Designing a minibinder for a DUF985 domain-containing protein

The starting design is a 73-residue minibinder that rests two helices against a DUF985 domain-containing protein from unclassified Gammaproteobacteria. Every structure and binding effect described here is computed, and however plausible, none has been measured.

Target sequence: MKKAVKDLIEKLHLEAHIEGGYYKRTYRSSIKVQTDDKTRLINSAIYYLLESHDFSCWHRLKSDEIWHHYCGNHLIIYQIDAKGNFSSILLGNPLEHPNAVPQHNIPAGVWLAAKVVEPDSFSLVGCTVAPGFEFEDLEIGSQHNLLSQYPQHREIILELMHESVKDTATLISL

Starting design: MSEEEKKAKEEKKKKALQIIDANLLQFNKMLERAEEKLKKADGEDAKGFKAYIKKIEEVIEELEELKDEIENQ

Modelled complex:
Amino acid sequence: MKKAVKDLIEKLHLEAHIEGGYYKRTYRSSIKVQTDDKTRLINSAIYYLLESHDFSCWHRLKSDEIWHHYCGNHLIIYQIDAKGNFSSILLGNPLEHPNAVPQHNIPAGVWLAAKVVEPDSFSLVGCTVAPGFEFEDLEIGSQHNLLSQYPQHREIILELMHESVKDTATLISL
Amino acid sequence: MSEEEKKAKEEKKKKALQIIDANLLQFNKMLERAEEKLKKADGEDAKGFKAYIKKIEEVIEELEELKDEIENQ
């Protein structure tokens, strides 16, 4: 583990994330809003630290999610929208990575996954979720579920579920 | 089917099973971490982690079904 990563974990009081990497919930609003038939907090926020050997696996929320780059190298966010359109964005410091944006919005219902682009590196980001994050709103992407809905994206879906995958087209041809 | 085509098909099947096993390993690690967090949680946090564990278990089950399908081809 790099010294910079260890320093960030200590200084920001980060803890291990269930999906990999490190996080800390920094804000959970006490203001409530009504959505459909549910009450939710108006927003929540975390620090999220990813190293190159970790990634954020495919998931979607019923809330809008905003990713904010803070420091470290850039990461890539992959998206599959409700119509099945694939897209990607580089999140990072535009002064260091000319095609990067420092902030990116993922609308509710959009599938996303993310990883650090460069090897042997890390990224510290913020994630804000509005209405505030609740586990019951979280949907985890599965190979079976995502592959049956979006077979045209099979390669990238499988790639982001394990870092050692080199030829994801193998499952498509079976 | 030629011997080369037969060998290529078996190699693709082997790689597919390796990918699935790697994903099963990852989701089982996530399950263990979620269960550890549940032990320390109370109230609404515990309810949230129980829901998350169920979602992880569903993904593991789906991957195991996919593995069985590929193994029997």

The binder's Met30, Ala34, Phe49 and Tyr52 gather around Ile18 in a target loop, and the two aromatic residues also reach the target's Phe135. Farther along, the binder's Phe27 and Val59 meet the target's Ile140, and the second helix continues past target residues Ser142, Gln143 and His144. Each candidate below is made from the best design so far and compared with it.

1. Does Met30→Arg + Lys55→Ala + Ile56→Phe + Leu63→Ala help, hurt or make no difference? Met30 touches the target's Ile18 and Glu19, Lys55 hydrogen-bonds to its Leu138 backbone, Ile56 grazes its Ile18 and Ile140, and Leu63 meets its Gln143. Prediction: it hurts. No reliable binding position emerges. Trimming two contacting side chains while enlarging others may disturb the fit, but no single substitution can be blamed.

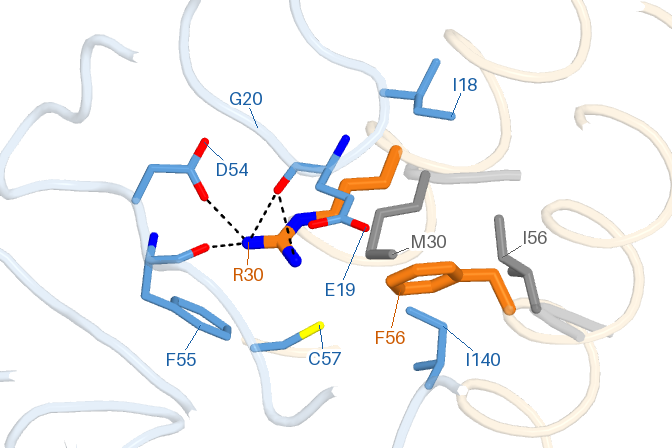
Met30→Arg and Ile56→Phe near target Ile18, Glu19 and Ile140, with old side chains gray, new ones orange and target residues blue. Throughout, dashed lines are the polar contacts of just the one model drawn; only those that persist from model to model count as bonds in the text.

2. Does Ala34→Lys + Phe49→Ala compromise binding? Both original residues touch the target's Ile18, and Phe49 also meets its Phe135. Prediction: yes, binding is compromised. The complex becomes uncertain, perhaps because a hydrophobic patch loses a ring and gains a long, charged neighbour.

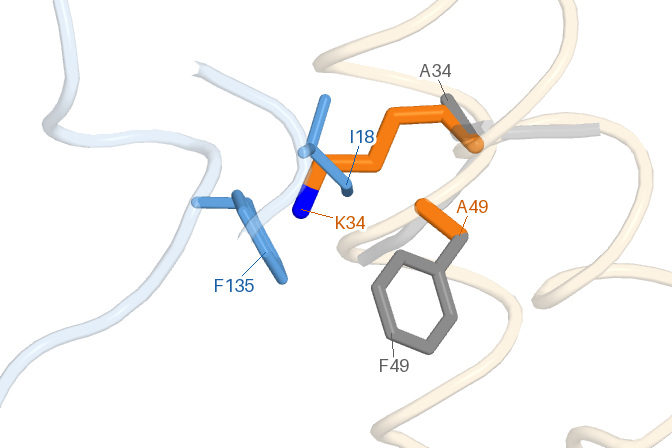
Ala34→Lys and Phe49→Ala, laid onto the earlier pose, with target Ile18 and Phe135.

3. Should Lys13→Leu + Ala22→His + Leu63→His go into affinity maturation? Lys13 brushes the target's Leu174, Ala22 touches its His162, and Leu63 its Gln143. Prediction: no, it seems to undermine binding. The binder finds no dependable placement, leaving no contacts to explain why.

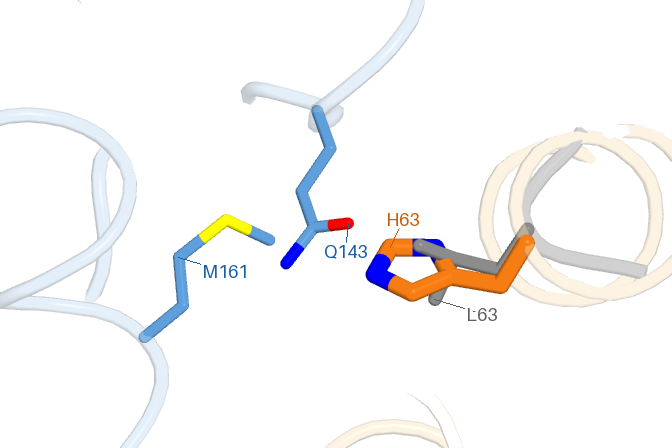
Leu63→His, laid onto the earlier pose, with target Gln143 and Met161.

4. What does Tyr52→Trp + Leu63→Glu do to binding? Tyr52 lies against the target's Ile18, Phe135, Leu138 and Ile140 and hydrogen-bonds to its Glu19, while Leu63 touches its Gln143. Prediction: binding is about unchanged. Trp52 covers the same patch without the hydrogen bond, and Glu63 forms new bonds to Gln143. Gains and losses may cancel, and the starting design stays.

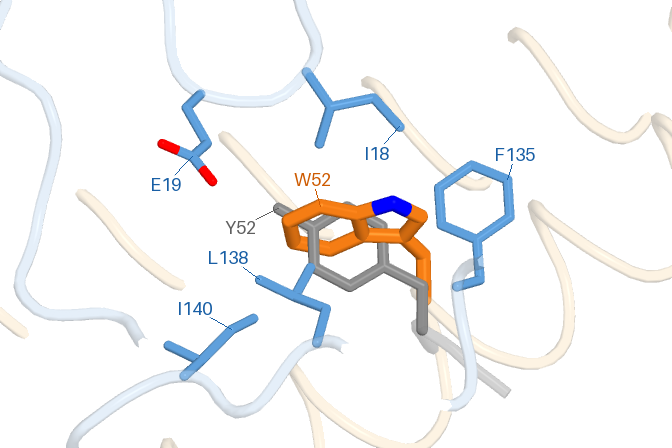
Tyr52→Trp with target Ile18, Glu19, Phe135, Leu138 and Ile140.

5. Is Ala34→Val helpful, harmful or neutral? The alanine's methyl group rests against the target's Ile18. Prediction: harmful. This substitution alone leaves the binder without a convincing position, suggesting that there is too little room beside Ile18 for a branched side chain.

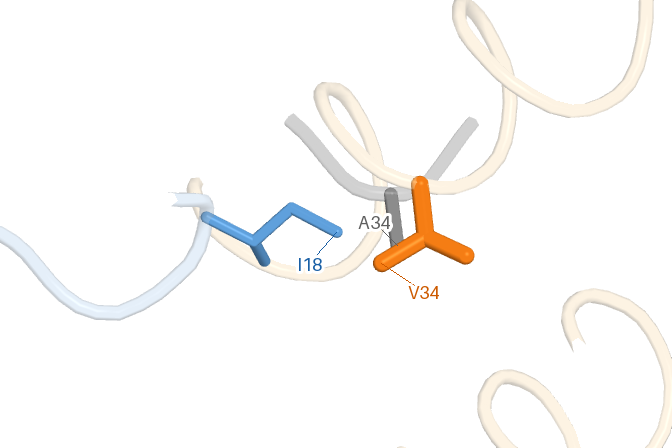
Ala34→Val beside target Ile18.

6. Does Lys37→Phe weaken binding? Lys37 forms a salt bridge with the target's Glu15, hydrogen-bonds to its Ala16 backbone and touches its Ile18. Prediction: no, it strengthens it, and this becomes the best design so far. The ring lies along the target's Ala16, His17 and Ile18, and the binder shifts so that its Arg33 bonds to the His17 backbone. Covering this surface is probably worth more than a salt bridge that competes with water.

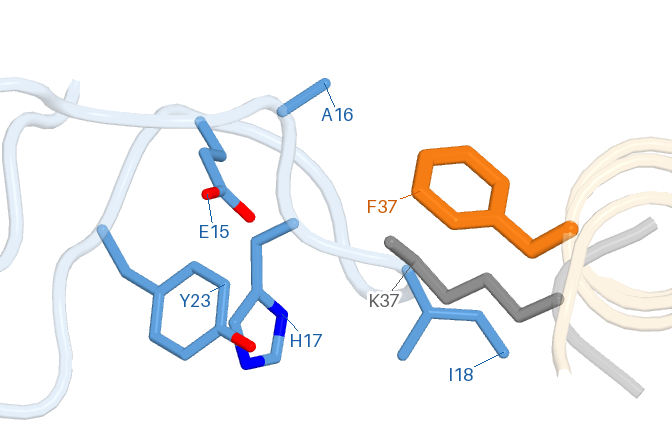
Lys37→Phe with target Glu15, Ala16, His17 and Ile18.

7. Is Phe27→His worth taking forward? Phe27 now sits against the target's Ile140 and Ser142. Prediction: no, it appears to weaken binding. His27 hydrogen-bonds to Ser142 but leaves Ile140, and as the binder moves, its Ala34 loses the target's Ile18. The smaller, polar ring seems a poor replacement for hydrophobic contact.

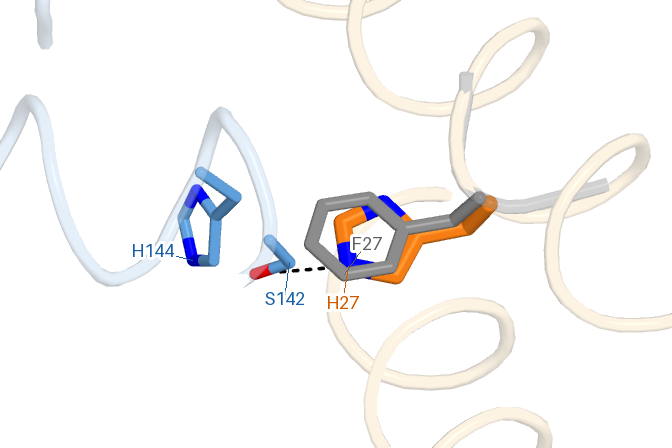
Phe27→His with target Ser142 and His144, the old binder laid onto the new pose.

8. How does Phe27→Arg + Lys47→His + Glu62→Ala + Leu66→Phe affect binding? Phe27 covers the target's Ile140 and Ser142, Lys47 grazes its Glu136, Glu62 hydrogen-bonds to its Asn145, and Leu66 touches its His144. Prediction: it impairs binding severely. No trustworthy complex forms. A charge beside Ile140 is a plausible cause, given the histidine result, though the other substitutions may contribute.

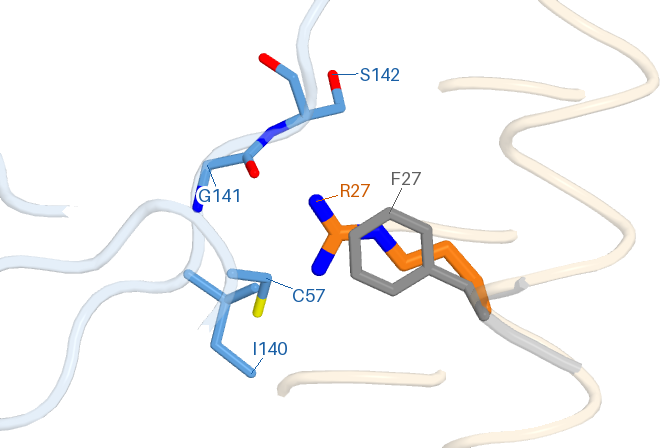
Phe27→Arg, laid onto the earlier pose, with target Cys57, Ile140 and Ser142.

9. How does Asn23→Glu + Lys47→Arg + Ala51→Ile rate? Asn23 touches the target's Met161, Lys47 skims its Glu136, and Ala51 meets its Phe135 and Glu136. Prediction: it helps, and all three are carried forward. Glu23 hydrogen-bonds to the target's Gln143 backbone and His144, Ile51 keeps alanine's partners with more hydrophobic surface, and Arg47 makes no lasting contact. The binder's Glu44 also gains a salt bridge to the target's Arg28. A carboxylate should suit the start of the target helix at Gln143, where backbone NH groups lack partners, but the credit cannot be divided.

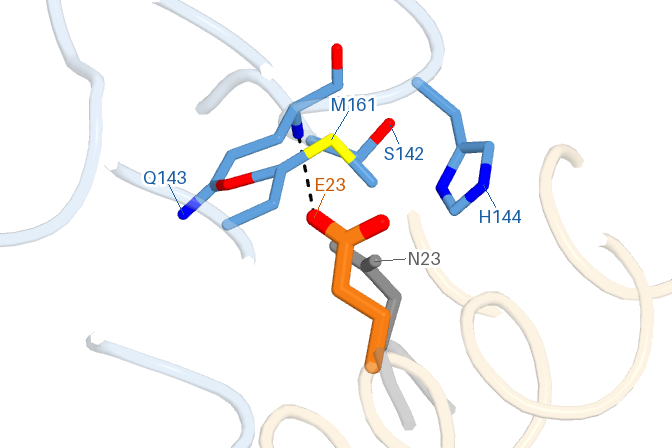
Asn23→Glu with target Ser142, Gln143, His144 and Met161.

10. Does binding suffer with Phe49→Met? Phe49 spans the target's Ile18 and Phe135. Prediction: yes, it suffers. Methionine reaches both residues, but the binder shifts, its Arg33 losing the bond to the target's His17 and its Phe37 leaving the target's Ala16. A rigid ring probably holds this arrangement better than a flexible chain.

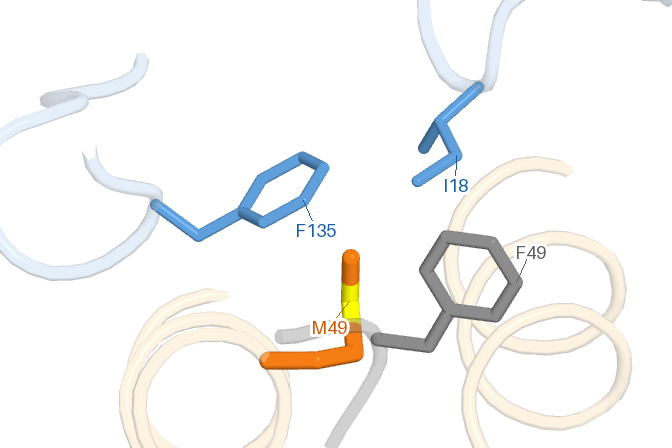
Phe49→Met with target Ile18 and Phe135.

11. Should Met30→Arg + Ile56→Thr + Leu66→Gln be kept? Met30 now touches the target's Cys57, Ile56 grazes its Ile140, and Leu66 meets its His144. Prediction: optional, as binding seems unaffected. Arg30 bonds to the backbone of the target's Glu19 and Phe55, Gln66 bonds to its His144 and Asn145, and Thr56 remains marginal. Losing the salt bridge to the target's Arg28 may offset these gains, and the set is not adopted.

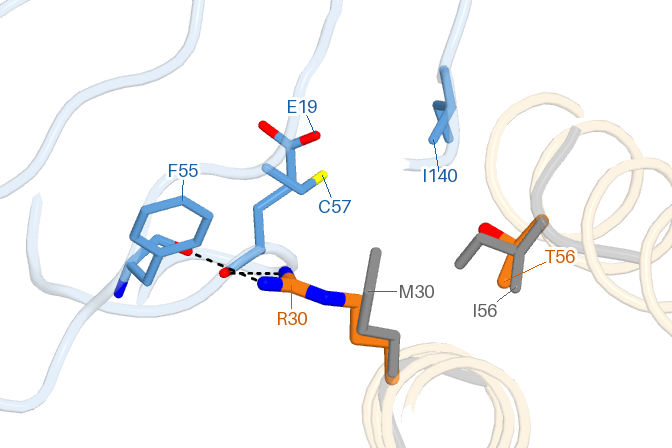
Met30→Arg and Ile56→Thr with target Glu19, Phe55, Cys57 and Ile140.

12. What is the effect of Ile20→Met + Tyr52→Arg + Val59→Ala + Leu63→Val? Tyr52 covers the target's patch around Ile18 and Phe135. Ile20 touches the target's His144, Val59 its Ile140 and Ser142, and Leu63 its Ser142 and His144. Prediction: binding is essentially unchanged, so the best design so far stands. Arg52 keeps most of tyrosine's partners and forms a salt bridge with the target's Glu19. Met20 still meets His144, while Ala59 and Val63 largely withdraw as the binder shifts. Arginine's long stem may partly replace the ring.

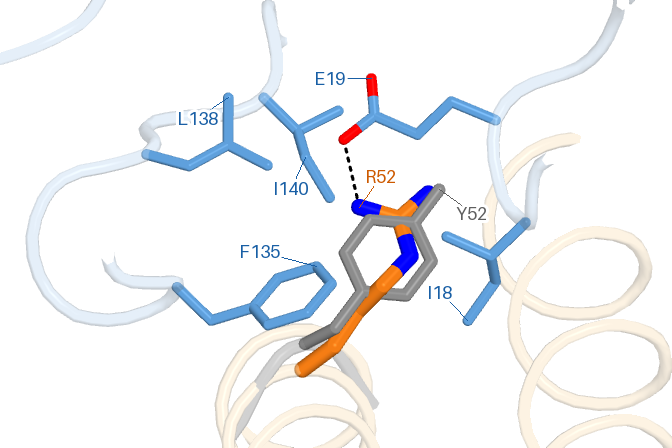
Tyr52→Arg with target Ile18, Glu19, Phe135, Leu138 and Ile140.

13. Does Ala22→Ser + Met30→Arg + Phe49→Tyr + Ile56→Leu help, hurt or do neither? Ala22 touches the target's Val165, Met30 its Cys57, and Phe49 its Ile18 and Phe135, while Ile56 only skims its Ile140. Prediction: it helps, and all four enter the best design so far. Leu56 settles against Ile140, Tyr49 and Arg30 keep their predecessors' partners, and Ser22 makes only light contact. A closer fit at Ile140 may contribute, but these modest differences do not fully explain the gain.

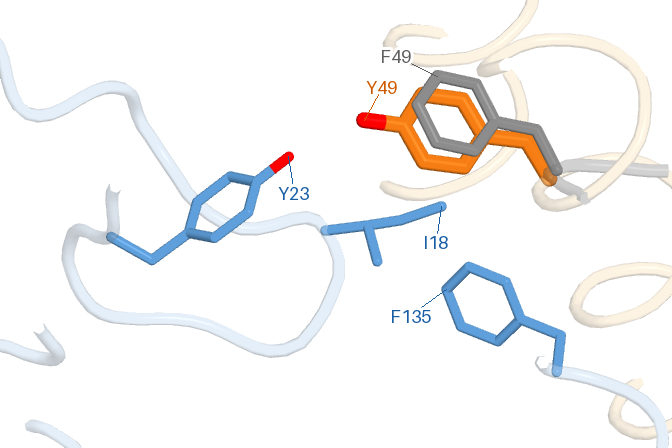
Phe49→Tyr with target Ile18, Tyr23 and Phe135.

14. Is binding compromised by Ser22→Thr + Glu23→Leu + Leu25→Val? Ser22 brushes the target's Val165 and Thr168, Glu23 bonds to the backbone of its Gln143 and His144, and Leu25 has no regular partner. Prediction: yes, it is. The binder shifts, Thr22 and Leu23 meet the target's His162, and Val25 remains unengaged. Leucine's side chain cannot accept hydrogen bonds, so losing the backbone anchor is a likely cause, though it is not tested alone.

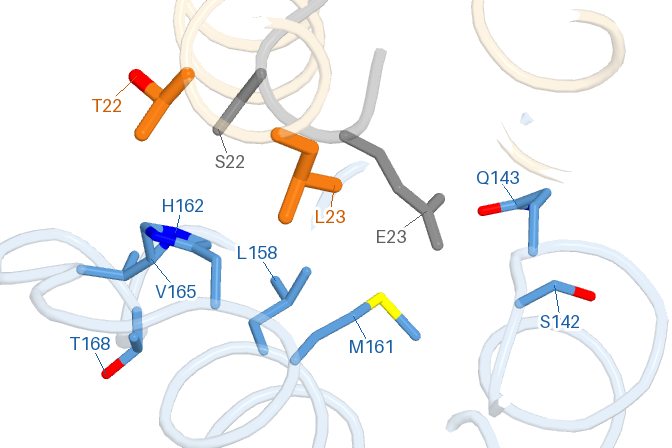
Glu23→Leu and Ser22→Thr with target Gln143, Met161, His162 and Val165.

15. Does Ile20→Leu belong in the next round of maturation? Ile20 has no persistent contact with the target at this stage. Prediction: it is optional, with binding apparently unaffected. Leucine reaches the target's His144, but this contact seems too peripheral to matter, and Ile20 stays.

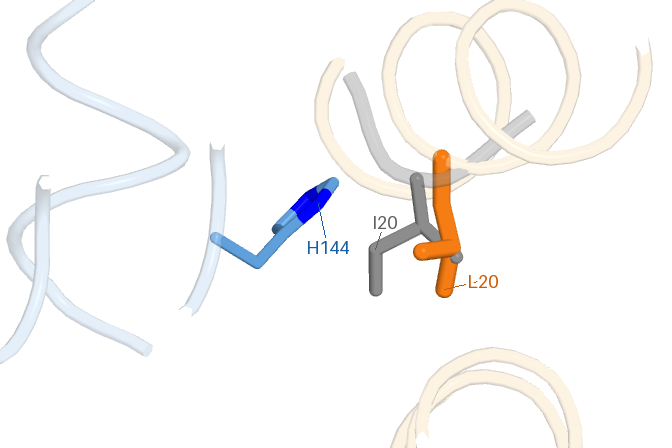
Ile20→Leu beside target His144.

16. What happens to binding with Gln26→Phe + Lys29→Asn + Tyr49→Met + Val59→His? Gln26 touches the target's His162, and Tyr49 its Ile18 and Phe135. Lys29 and Val59 graze its Ser164 and Ser142, respectively. Prediction: binding is greatly impaired. Phe26 reaches the target's Ile140 and Met161 to Glu163, Asn29 bonds to Glu163, and His59 stays marginal. However, the binder shifts, and both Met49 and its Ala34 are parted from Ile18. The new contacts seem to come at the expense of the grip on that loop.

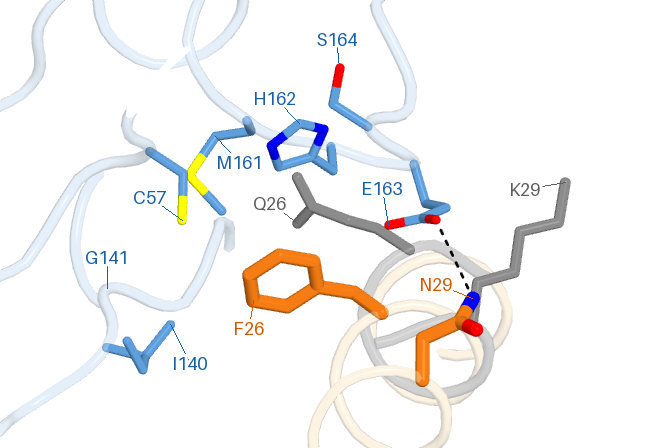
Gln26→Phe and Lys29→Asn with target Ile140, Met161, His162, Glu163 and Ser164.

17. Is Lys29→Gly a help, a hindrance or neutral? Lys29 only brushes the target's Ser164. Prediction: neutral. Glycine makes no lasting contact, while the binder's Tyr52 gains a hydrogen bond to the target's Glu19. The lysine seems to contribute little here, but removing it brings no advantage, so it stays.

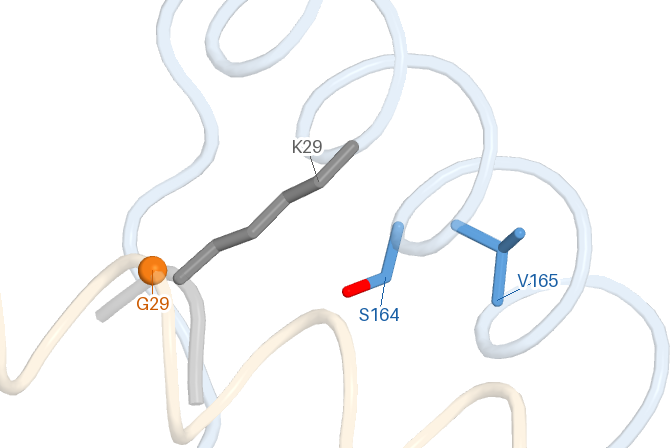
Lys29→Gly with target Ser164 and Val165.

18. Does Glu23→Asp + Glu62→Asp cost any binding? Glu23 bonds to the backbone of the target's Gln143 and His144, and Glu62 bonds to its Asn145. Prediction: no, binding strengthens, and both are kept. Asp23 retains the backbone bonds and adds one to the Gln143 side chain, while Asp62 disengages. The binder's Ile19 now meets the target's Gln143, His144 and Leu147. The shorter acid at position 23 may draw the helices together, although the pair is only tested jointly.

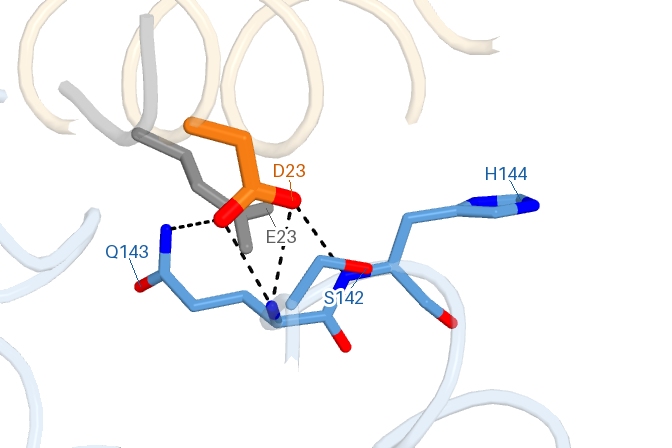
Glu23→Asp with target Ser142, Gln143 and His144.

Candidate 18 is the best design overall, with a confidently modelled interface and far better predicted binding than the start. Relative to the starting design, it carries Ala22→Ser + Asn23→Asp + Met30→Arg + Lys37→Phe + Lys47→Arg + Phe49→Tyr + Ala51→Ile + Ile56→Leu + Glu62→Asp.

Final design: MSEEEKKAKEEKKKKALQIIDSDLLQFNKRLERAEEFLKKADGEDARGYKIYIKKLEEVIEDLEELKDEIENQ

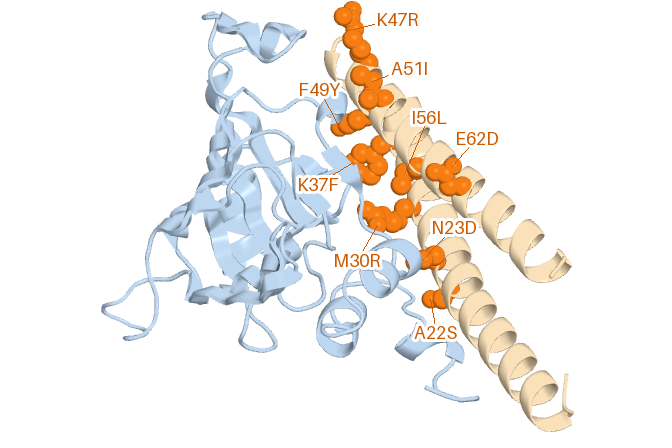
The whole final complex, with the target pale blue, the binder pale orange and the side chains that differ from the start as orange spheres.

So what does this target want? The predictions favor a binder that encloses the target's Ile18, with a small alanine at binder position 34, aromatic rings at 37 and 49, and Arg33 bonding to the nearby backbone. Binder position 52 spans the target's Ile18, Phe135 and Ile140, and has held only large side chains: tyrosine, tryptophan and arginine all appear workable. Phenylalanine at 27 and leucine at 56 cover the target's Ile140, and isoleucine at 51 meets its Phe135.

At the helix beginning with the target's Gln143, the predictions favor an acid at binder position 23, with aspartate in the best design and Ile19 nestled alongside. In the final model, the binder's Ser22 and Gln26 add backbone hydrogen bonds along the target's His162 to Val165, and its Arg30 and Glu44 pair with the target's Glu19 and Arg28, though none of these is tested alone.

The predictions argue against enlarging binder position 34, putting a polar residue at 27, giving up the ring at 49 and, less certainly, placing a hydrophobic residue at 23. Above all, they disfavor gaining contacts elsewhere at the price of the hold on the target's Ile18 loop.